The target is an antibiotic biosynthesis monooxygenase from Flavobacteriaceae.

Target sequence: METNCEVILKSEVKNSMVNNLMNFLDENLPNVRGFKGCLSVKILFNKETNEMVFYEEWISKNHHTDYIAFISNNGIMAKLAAFLTKAPEINYYHKLAI

Starting nanobody, numbered sequentially along the chain: EVQVVESGGGLVQPGGSLRLSCAASGFSFSTGGVVVGWYRQAPGNQHERVAIIDYNGDTLYPDSVKGRFTISRDNAKNTGYLQMNSLKSEDTAVYYCATRPQNGKRNERDYWGQGTQVTVSS

The two are predicted to dock like this:
Amino acid sequence: METNCEVILKSEVKNSMVNNLMNFLDENLPNVRGFKGCLSVKILFNKETNEMVFYEEWISKNHHTDYIAFISNNGIMAKLAAFLTKAPEINYYHKLAI
Amino acid sequence: EVQVVESGGGLVQPGGSLRLSCAASGFSFSTGGVVVGWYRQAPGNQHERVAIIDYNGDTLYPDSVKGRFTISRDNAKNTGYLQMNSLKSEDTAVYYCATRPQNGKRNERDYWGQGTQVTVSS
Repeated sequence: METNCEVILKSEVKNSMVNNLMNFLDENLPNVRGFKGCLSVKILFNKETNEMVFYEEWISKNHHTDYIAFISNNGIMAKLAAFLTKAPEINYYHKLAI
Repeated sequence: EVQVVESGGGLVQPGGSLRLSCAASGFSFSTGGVVVGWYRQAPGNQHERVAIIDYNGDTLYPDSVKGRFTISRDNAKNTGYLQMNSLKSEDTAVYYCATRPQNGKRNERDYWGQGTQVTVSS
């Protein structure tokens, strides 16, 4: 049974860099949203902790890891990392039917 | 204004076929990131997603319909389709098309049609 893949990417944004990251995302979110296998990208932010969470749905985990490889090879991942205090945490889930 | 309109529902015998259409207006399927989904709801149940197709044409189906249902899209006509073959009485439901127009910079909402009834009965 093939099921969709839910992706949670958690990141902590460097103090005072949130607006810069939002501008970076304005330019780069169309690329992830149009990437093969991407079904949804929603972004959540906690102003008290500077935690930014990307809640994503993909056709499969492999589609998402292909995207990660793509942005790693073209330098976008390194640019994203420059806004963060540490490497983002990526976890994969399946949506439960409940 | 965004509109989504389903058509093609009807009464069919078990083993029969139907093709549903989902006509969208107010945005273009050629816009990057647009996703088209088909959902169904029988009385007393929640919506079940029966097919989804991404911007690049990749698809996903639950086991209940895999091999019987095929989603497709024609971006030039701004239309999505659901080909339903080997229909069973369990497929009886109102079928909804939902589309997500995405401008790439912001979360977009799903837009739903009013639904089209599919009844599979001998």

All structures and outcomes described here are computed predictions, and none has been verified by measurement.

Would ordering G33L give me a better binder than the starting nanobody? Yes, it is predicted to be better. The CDR1 glycine only grazes target R33 and G34, while leucine rests against target P30, probably adding useful nonpolar contact on this helix. Binder R100 also settles against target S40, and binder R106 gains a salt bridge to target D26. This mutant becomes the working design.

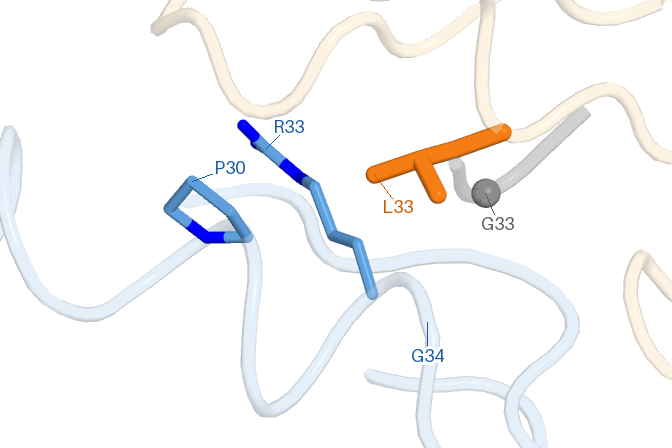
G33L beside target P30, R33 and G34, with the old side chain in gray, the new one in orange and target residues in blue. Dashes in these pictures mark polar contacts in a single prediction; the text counts only contacts that most of the models share.

Does Y55R leave affinity intact? No, predicted affinity drops sharply. The CDR2 tyrosine makes only light contact with target G34, yet with arginine the model cannot place the binder reliably. So slight a contact does not explain so large a loss. The working design keeps Y55.

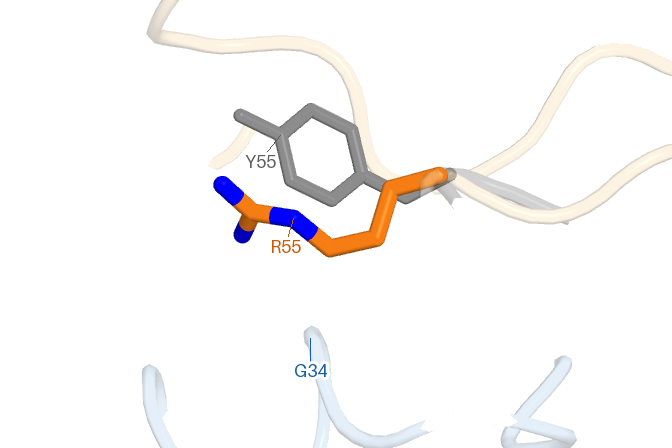
Y55R beside target G34.

Does N56G sacrifice binding strength? Yes, modelled strength falls. The CDR2 asparagine hydrogen-bonds to the backbone of target G34, whereas glycine holds no lasting contact. Binder E108 gains contact with target V41, but in this setting that apparently fails to repay the lost bond. The mutant is set aside.

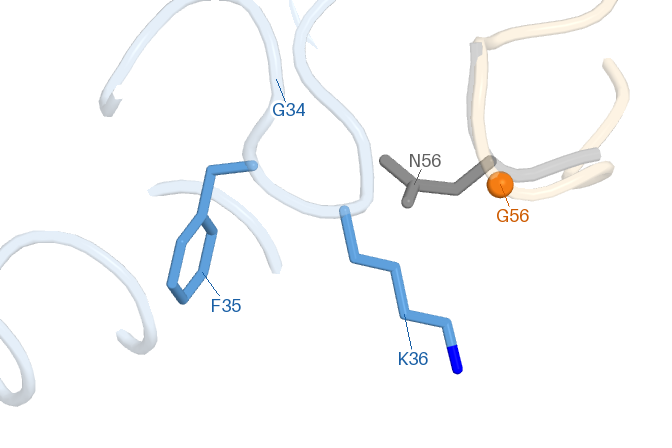
N56G beside target G34, F35 and K36.

What would you expect if D58G and Q102L were applied together? Expect stronger binding, probably. In CDR2, D58 gives up a salt bridge to target K36 and a hydrogen bond to target H63, leaving a glycine that just brushes target K36 and I59. In CDR3, leucine keeps the glutamine's contact with target R33 and also reaches target L39, a suitable nonpolar partner.

Elsewhere, binder L60 meets target I59, binder R100 trades contact with target S40 for a salt bridge to target E57, and binder E108 hydrogen-bonds to target S40. Binder R106 loses its bridge to target D26. Neither mutation can be credited alone, and both enter the working design.

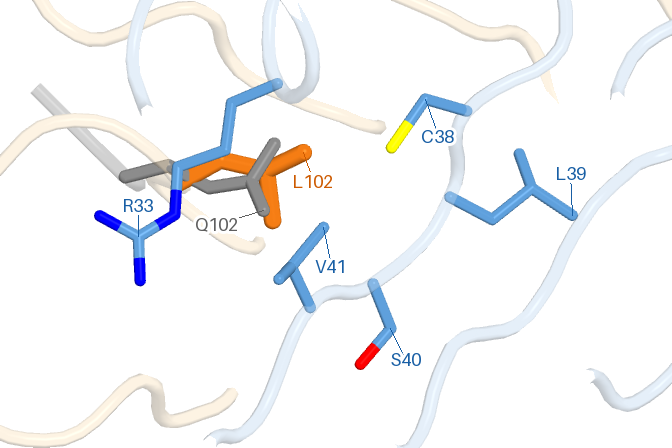
Q102L beside target R33, C38, L39, S40 and V41.

Would ordering L102F with E108Q give me a better binder than I have now? No, the prediction is a far worse one, with no dependable bound arrangement. Binder L102 lies against target R33 and L39, while E108, also in CDR3, hydrogen-bonds to target S40 and the backbone of target V41. The ring may be too bulky, or the neutral amide a poorer partner for those bonds. Neither mutation is kept.

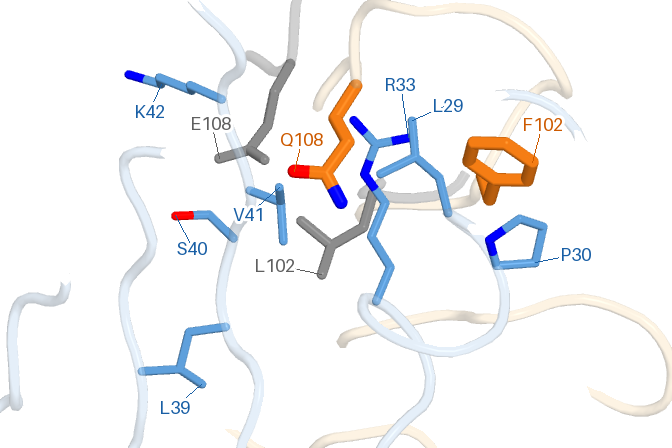
L102F and E108Q among target residues including R33, L39, S40 and V41.

Does R100Q leave affinity intact? No, computed affinity falls steeply. This CDR3 arginine hydrogen-bonds to the backbone of target L39 and forms a salt bridge with target E57. Glutamine is shorter and uncharged, and the binder's placement becomes uncertain, suggesting that reach and positive charge matter here. R100 stays.

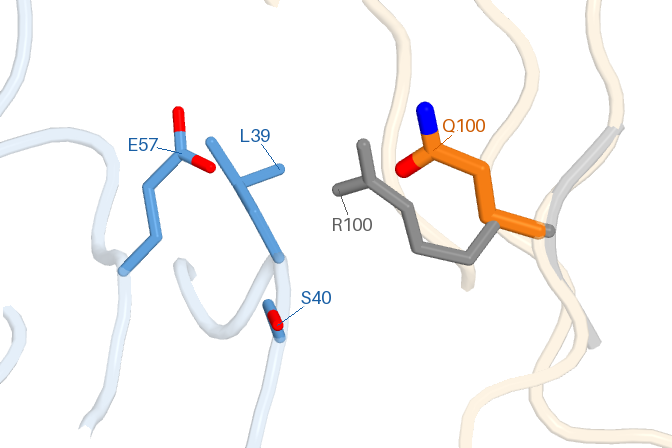
R100Q laid onto the earlier design's pose, beside target L39, S40 and E57.

Do Y61H and L102V sacrifice binding strength? Yes, a great deal of predicted strength is lost, and no clear binding position emerges. Y61 in CDR2 has no persistent target contact, whereas binder L102 touches target R33 and L39. Valine may be too short to span them, though an indirect effect of the histidine cannot be excluded. The working design is unchanged.

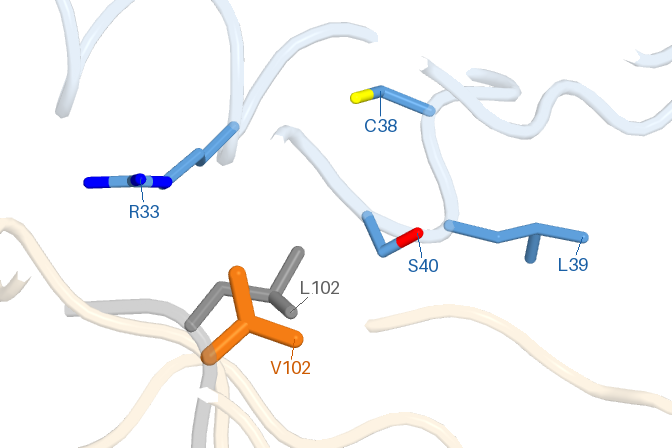
L102V beside target R33, C38, L39 and S40.

What would you expect if L33F were tested against the target? Expect weaker binding, likely. In the working design, the leucine lies against target R33 and G34. Phenylalanine keeps these contacts and adds target P30, while binder E108 gains target K42 and binder L60 loses target I59. The larger side chain may shift how the nanobody sits, so extra local contact need not be an overall gain. Leucine stays.

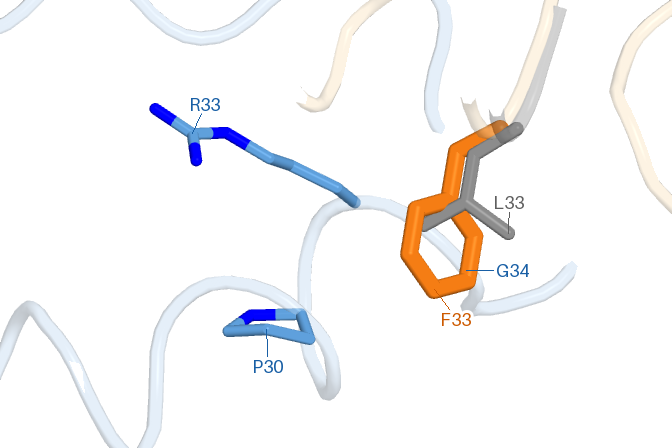
L33F beside target P30, R33 and G34.

Would ordering Y55I give me a better binder? No, it is predicted to be worse. Isoleucine sits more firmly against target G34 than the tyrosine does, but binder L60 parts from target I59 and binder R100 loses its salt bridge to target E57. Tyrosine may help position the binder in a way its direct contact does not reveal, and it is retained.

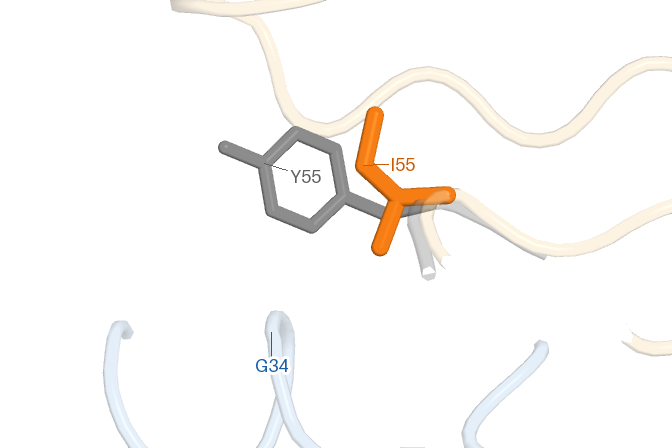
Y55I beside target G34.

Does affinity survive R100D? No, predicted affinity drops heavily, and the model finds no convincing complex. The arginine's hydrogen bond to the backbone of target L39 and its salt bridge to target E57 both use a long, positive side chain that donates hydrogen bonds. Aspartate offers none of this and would probably repel the glutamate. The mutant is discarded.

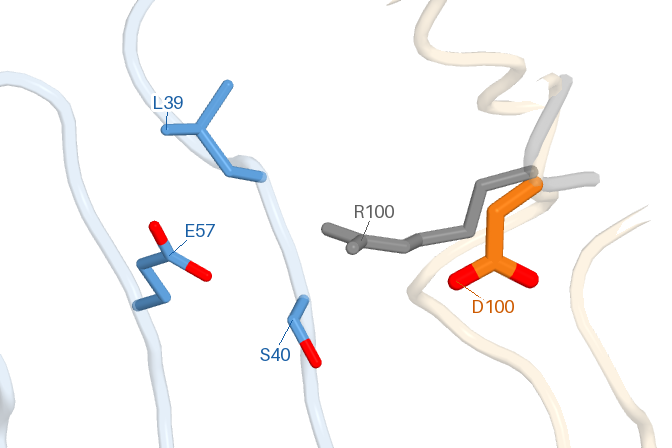
R100D laid onto the earlier design's pose, beside target L39, S40 and E57.

Does N56G sacrifice binding strength when made in the present working design? No, predicted strength improves. The asparagine hydrogen-bonds to the backbone of target G34 and leans on target K36, and glycine only skims both. However, binder D54 now fits against target K36 and G37, and binder L102 reaches target C38.

The same mutation was unfavorable before D58G and Q102L arrived. Perhaps, with those in place, a flexible glycine lets CDR2 settle closer to the target loop. A mutation's value can depend on the sequence around it, and this time N56G joins the working design.

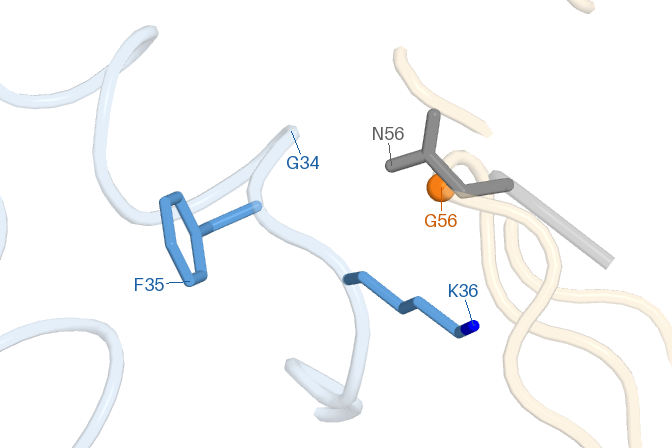
N56G next to target G34, F35 and K36.

What would you expect from L33F together with V35Y? Expect much weaker binding, with no well-defined placement on the target. In CDR1, L33 covers target P30, R33 and G34, and V35 meets target L39. Aromatic rings at both positions may crowd the interface. L33F was already unfavorable in an earlier background, but the share due to V35Y is not isolated. Both are dropped.

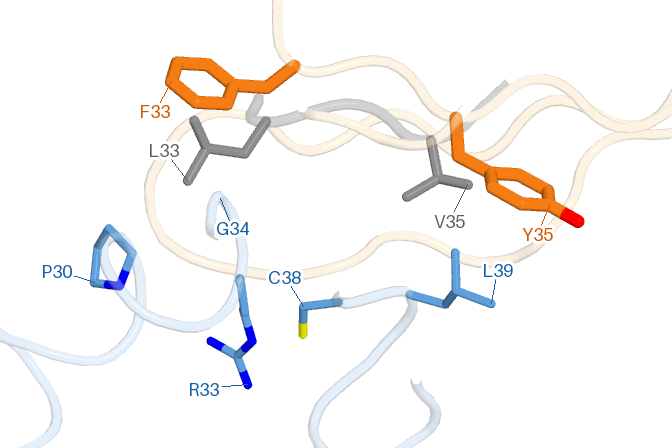
L33F and V35Y beside target P30, R33, G34, C38 and L39.

Would ordering L33W improve on what I have now? No, the model predicts a worse binder. Tryptophan keeps the leucine's contacts with target P30 and R33 but loses target G34. Binder R49, in the framework, also loses its salt bridge to target E57, and binder L102 leaves target C38. As with phenylalanine, a ring seems to fit this helix less well than leucine, which remains.

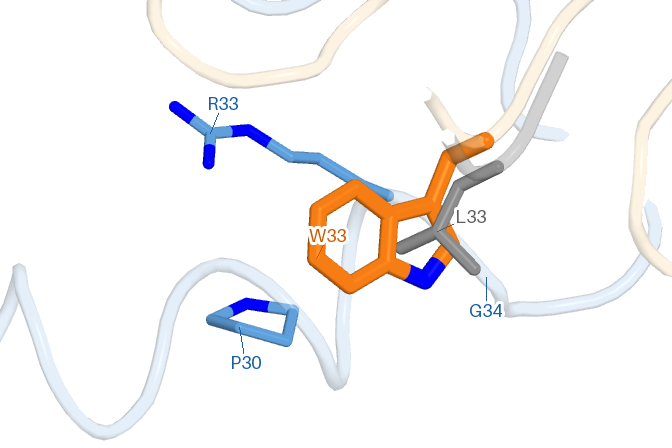
L33W beside target P30, R33 and G34.

Do Y55T and R100F leave affinity intact? No, modelled affinity is far lower, and the bound position is unresolved. Binder Y55 now rests on target G34, and binder R100 hydrogen-bonds to the backbone of target L39. A phenylalanine side chain cannot make that bond, which fits the other losses at position 100, but threonine could also contribute. Neither is carried forward.

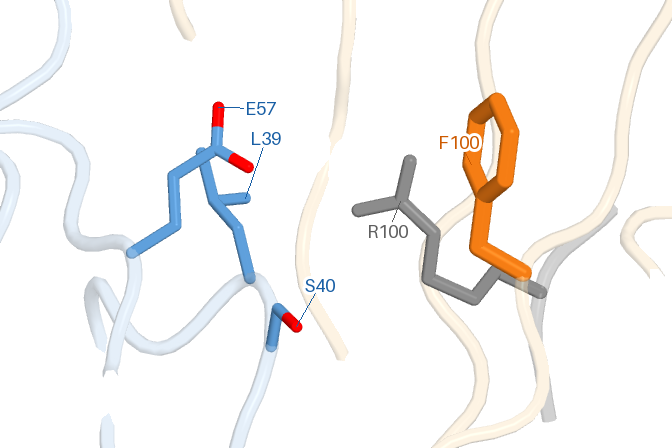
R100F laid onto the earlier design's pose, beside target L39, S40 and E57.

Does Y55T alone sacrifice binding strength? Yes, the predicted loss is large even with R100 present. Threonine scarcely reaches target G34, where the tyrosine made solid contact. Binder R49 loses its bridge to target E57 and binder L102 loses target C38 and S40, although binder E108 gains target K42. A flat ring can lie over the backbone that a glycine leaves exposed, which may be why arginine, isoleucine and threonine all fall short. Y55 is kept.

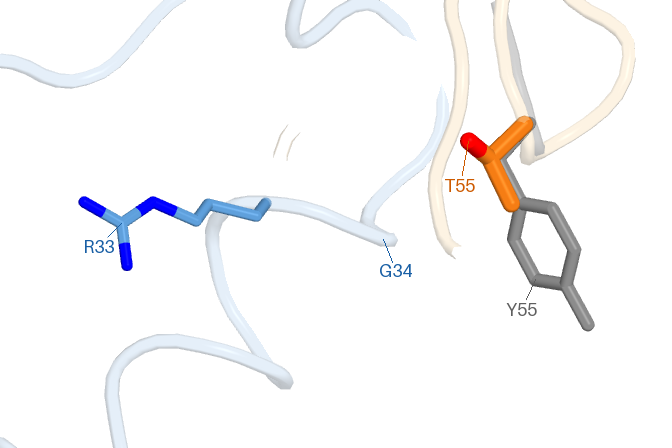
Y55T beside target R33 and G34.

What would you expect if D54N and G56R were applied to the binder? Expect far weaker binding, as the model no longer settles on a complex. In CDR2, D54 lies against target K36 and G37 and hydrogen-bonds to the latter's backbone, while G56 lightly touches target G34 and K36. Removing a negative charge and adding a bulky positive one near that lysine could cause repulsion or crowding. The effects cannot be separated, and the working design stands.

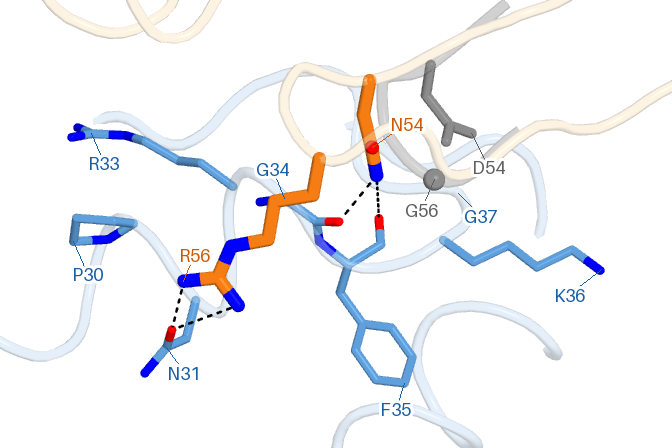
D54N and G56R among target residues including G34, F35, K36 and G37.

Would ordering I52R with E108Q give me a better binder? No, it is predicted to be much worse and cannot be positioned with confidence. I52 in CDR2 makes nonpolar contact with target L39, where a charged arginine would probably be hard to bury. Binder E108 hydrogen-bonds to target S40 and the backbone of target V41. E108Q has now appeared in two poor mutants, but never alone, so its own cost is unknown. Both mutations are left out.

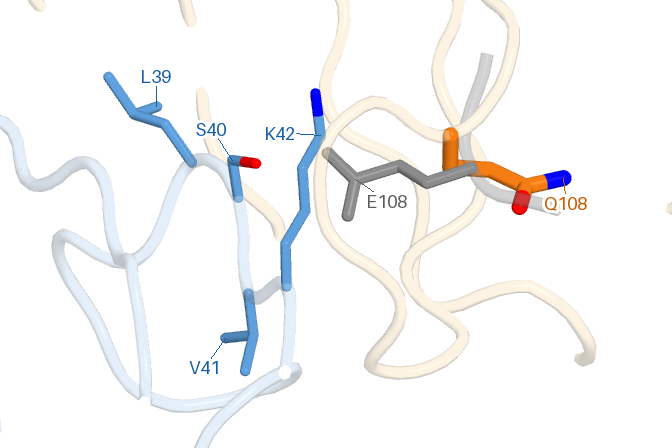
E108Q laid onto the earlier design's pose, beside target L39, S40, V41 and K42.

Do G32N and D54S leave affinity where it is? No, predicted affinity actually increases. Position 32 in CDR1 has no stable target contact as either glycine or asparagine. Serine at binder position 54 preserves the contact with target G37 and the hydrogen bond to its backbone, but lets go of target K36. Binder E108 gains target K42, while binder R49 loses its bridge to target E57 and binder L60 loses target N4. A small hydroxyl side chain appears sufficient for the backbone bond, but the contacts do not clearly explain the gain or show which mutation provides it. Both enter the working design.

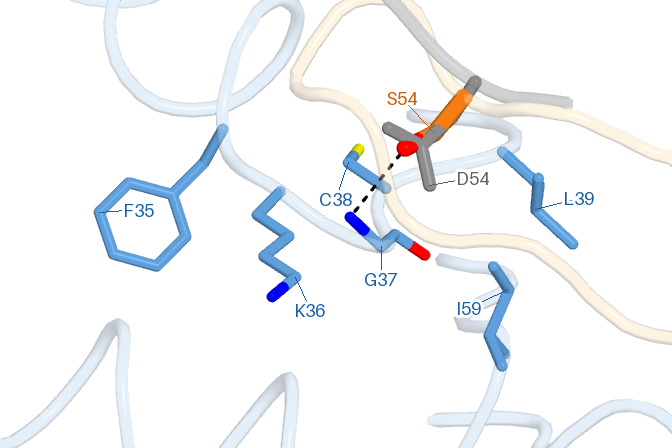
D54S among target residues including K36, G37, C38 and L39.

Do L102M and R109K sacrifice binding strength? Yes, computed strength declines. Methionine retains the leucine's contacts with target R33, L39 and S40 and adds target C38, but the hydrogen bond from the binder's backbone at this position to target R33 disappears. Position 109 in CDR3 makes no sustained contact before or after. The lost bond may matter, although an indirect effect of the lysine is possible. Neither mutation is adopted.

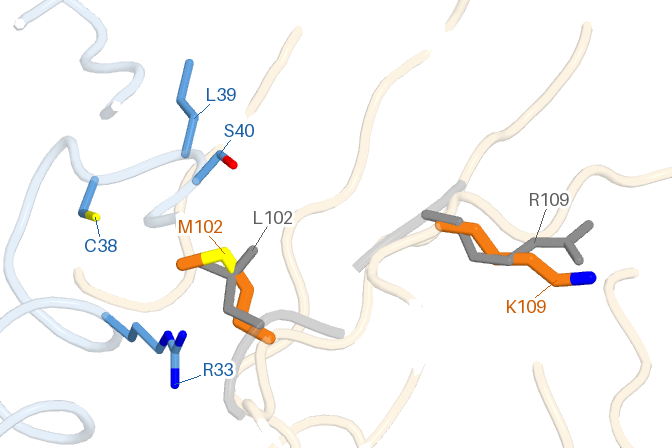
L102M and R109K, shown with target R33, C38, L39 and S40.

The best design overall carries G32N, G33L, D54S, N56G, D58G and Q102L, and is predicted to bind far better than the starting nanobody.

Final sequence: EVQVVESGGGLVQPGGSLRLSCAASGFSFSTNLVVVGWYRQAPGNQHERVAIISYGGGTLYPDSVKGRFTISRDNAKNTGYLQMNSLKSEDTAVYYCATRPLNGKRNERDYWGQGTQVTVSS

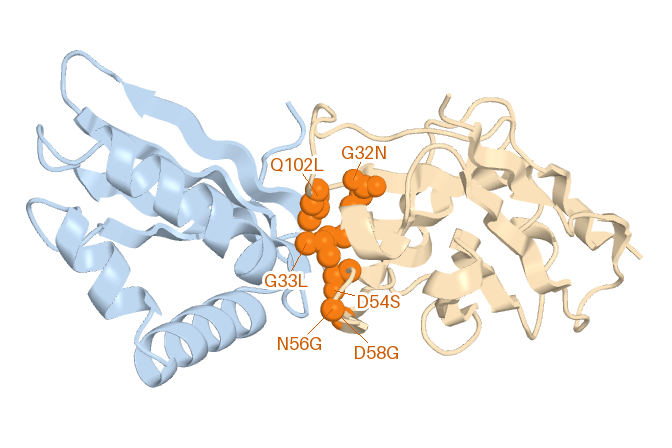
The final complex, with the target in pale blue, the binder in pale orange and side chains that differ from the start as orange spheres.

Against this target, the predictions favor medium-sized nonpolar side chains over the helix at target P30 to G34 and around target L39. Binder L33 covers the helix, binder V35 and I52 meet target L39, and binder L102 spans both patches. Tyrosine is preferred at binder position 55, over target G34.

They also favor polar groups that engage the target's backbone. Binder R100 bonds to target L39 and pairs with target E57, and every mutant replacing it fares far worse. Binder E108 bonds to target S40 and V41, and the small binder S54 to target G37. With G58 and L102 present, glycine suits binder position 56, where its own backbone bonds to that of target G34. Binder L60 adds contact with target E2 and I59, while framework R49 and K66 reach target N4 and E2, respectively.

The predictions argue against aromatic rings at binder position 33 and against replacing Y55 or R100. With less certainty, because the evidence comes from paired mutations, they also discourage arginine at binder positions 52 and 56, tyrosine at 35, glutamine at 108, and exchanging L102 for valine, methionine or phenylalanine.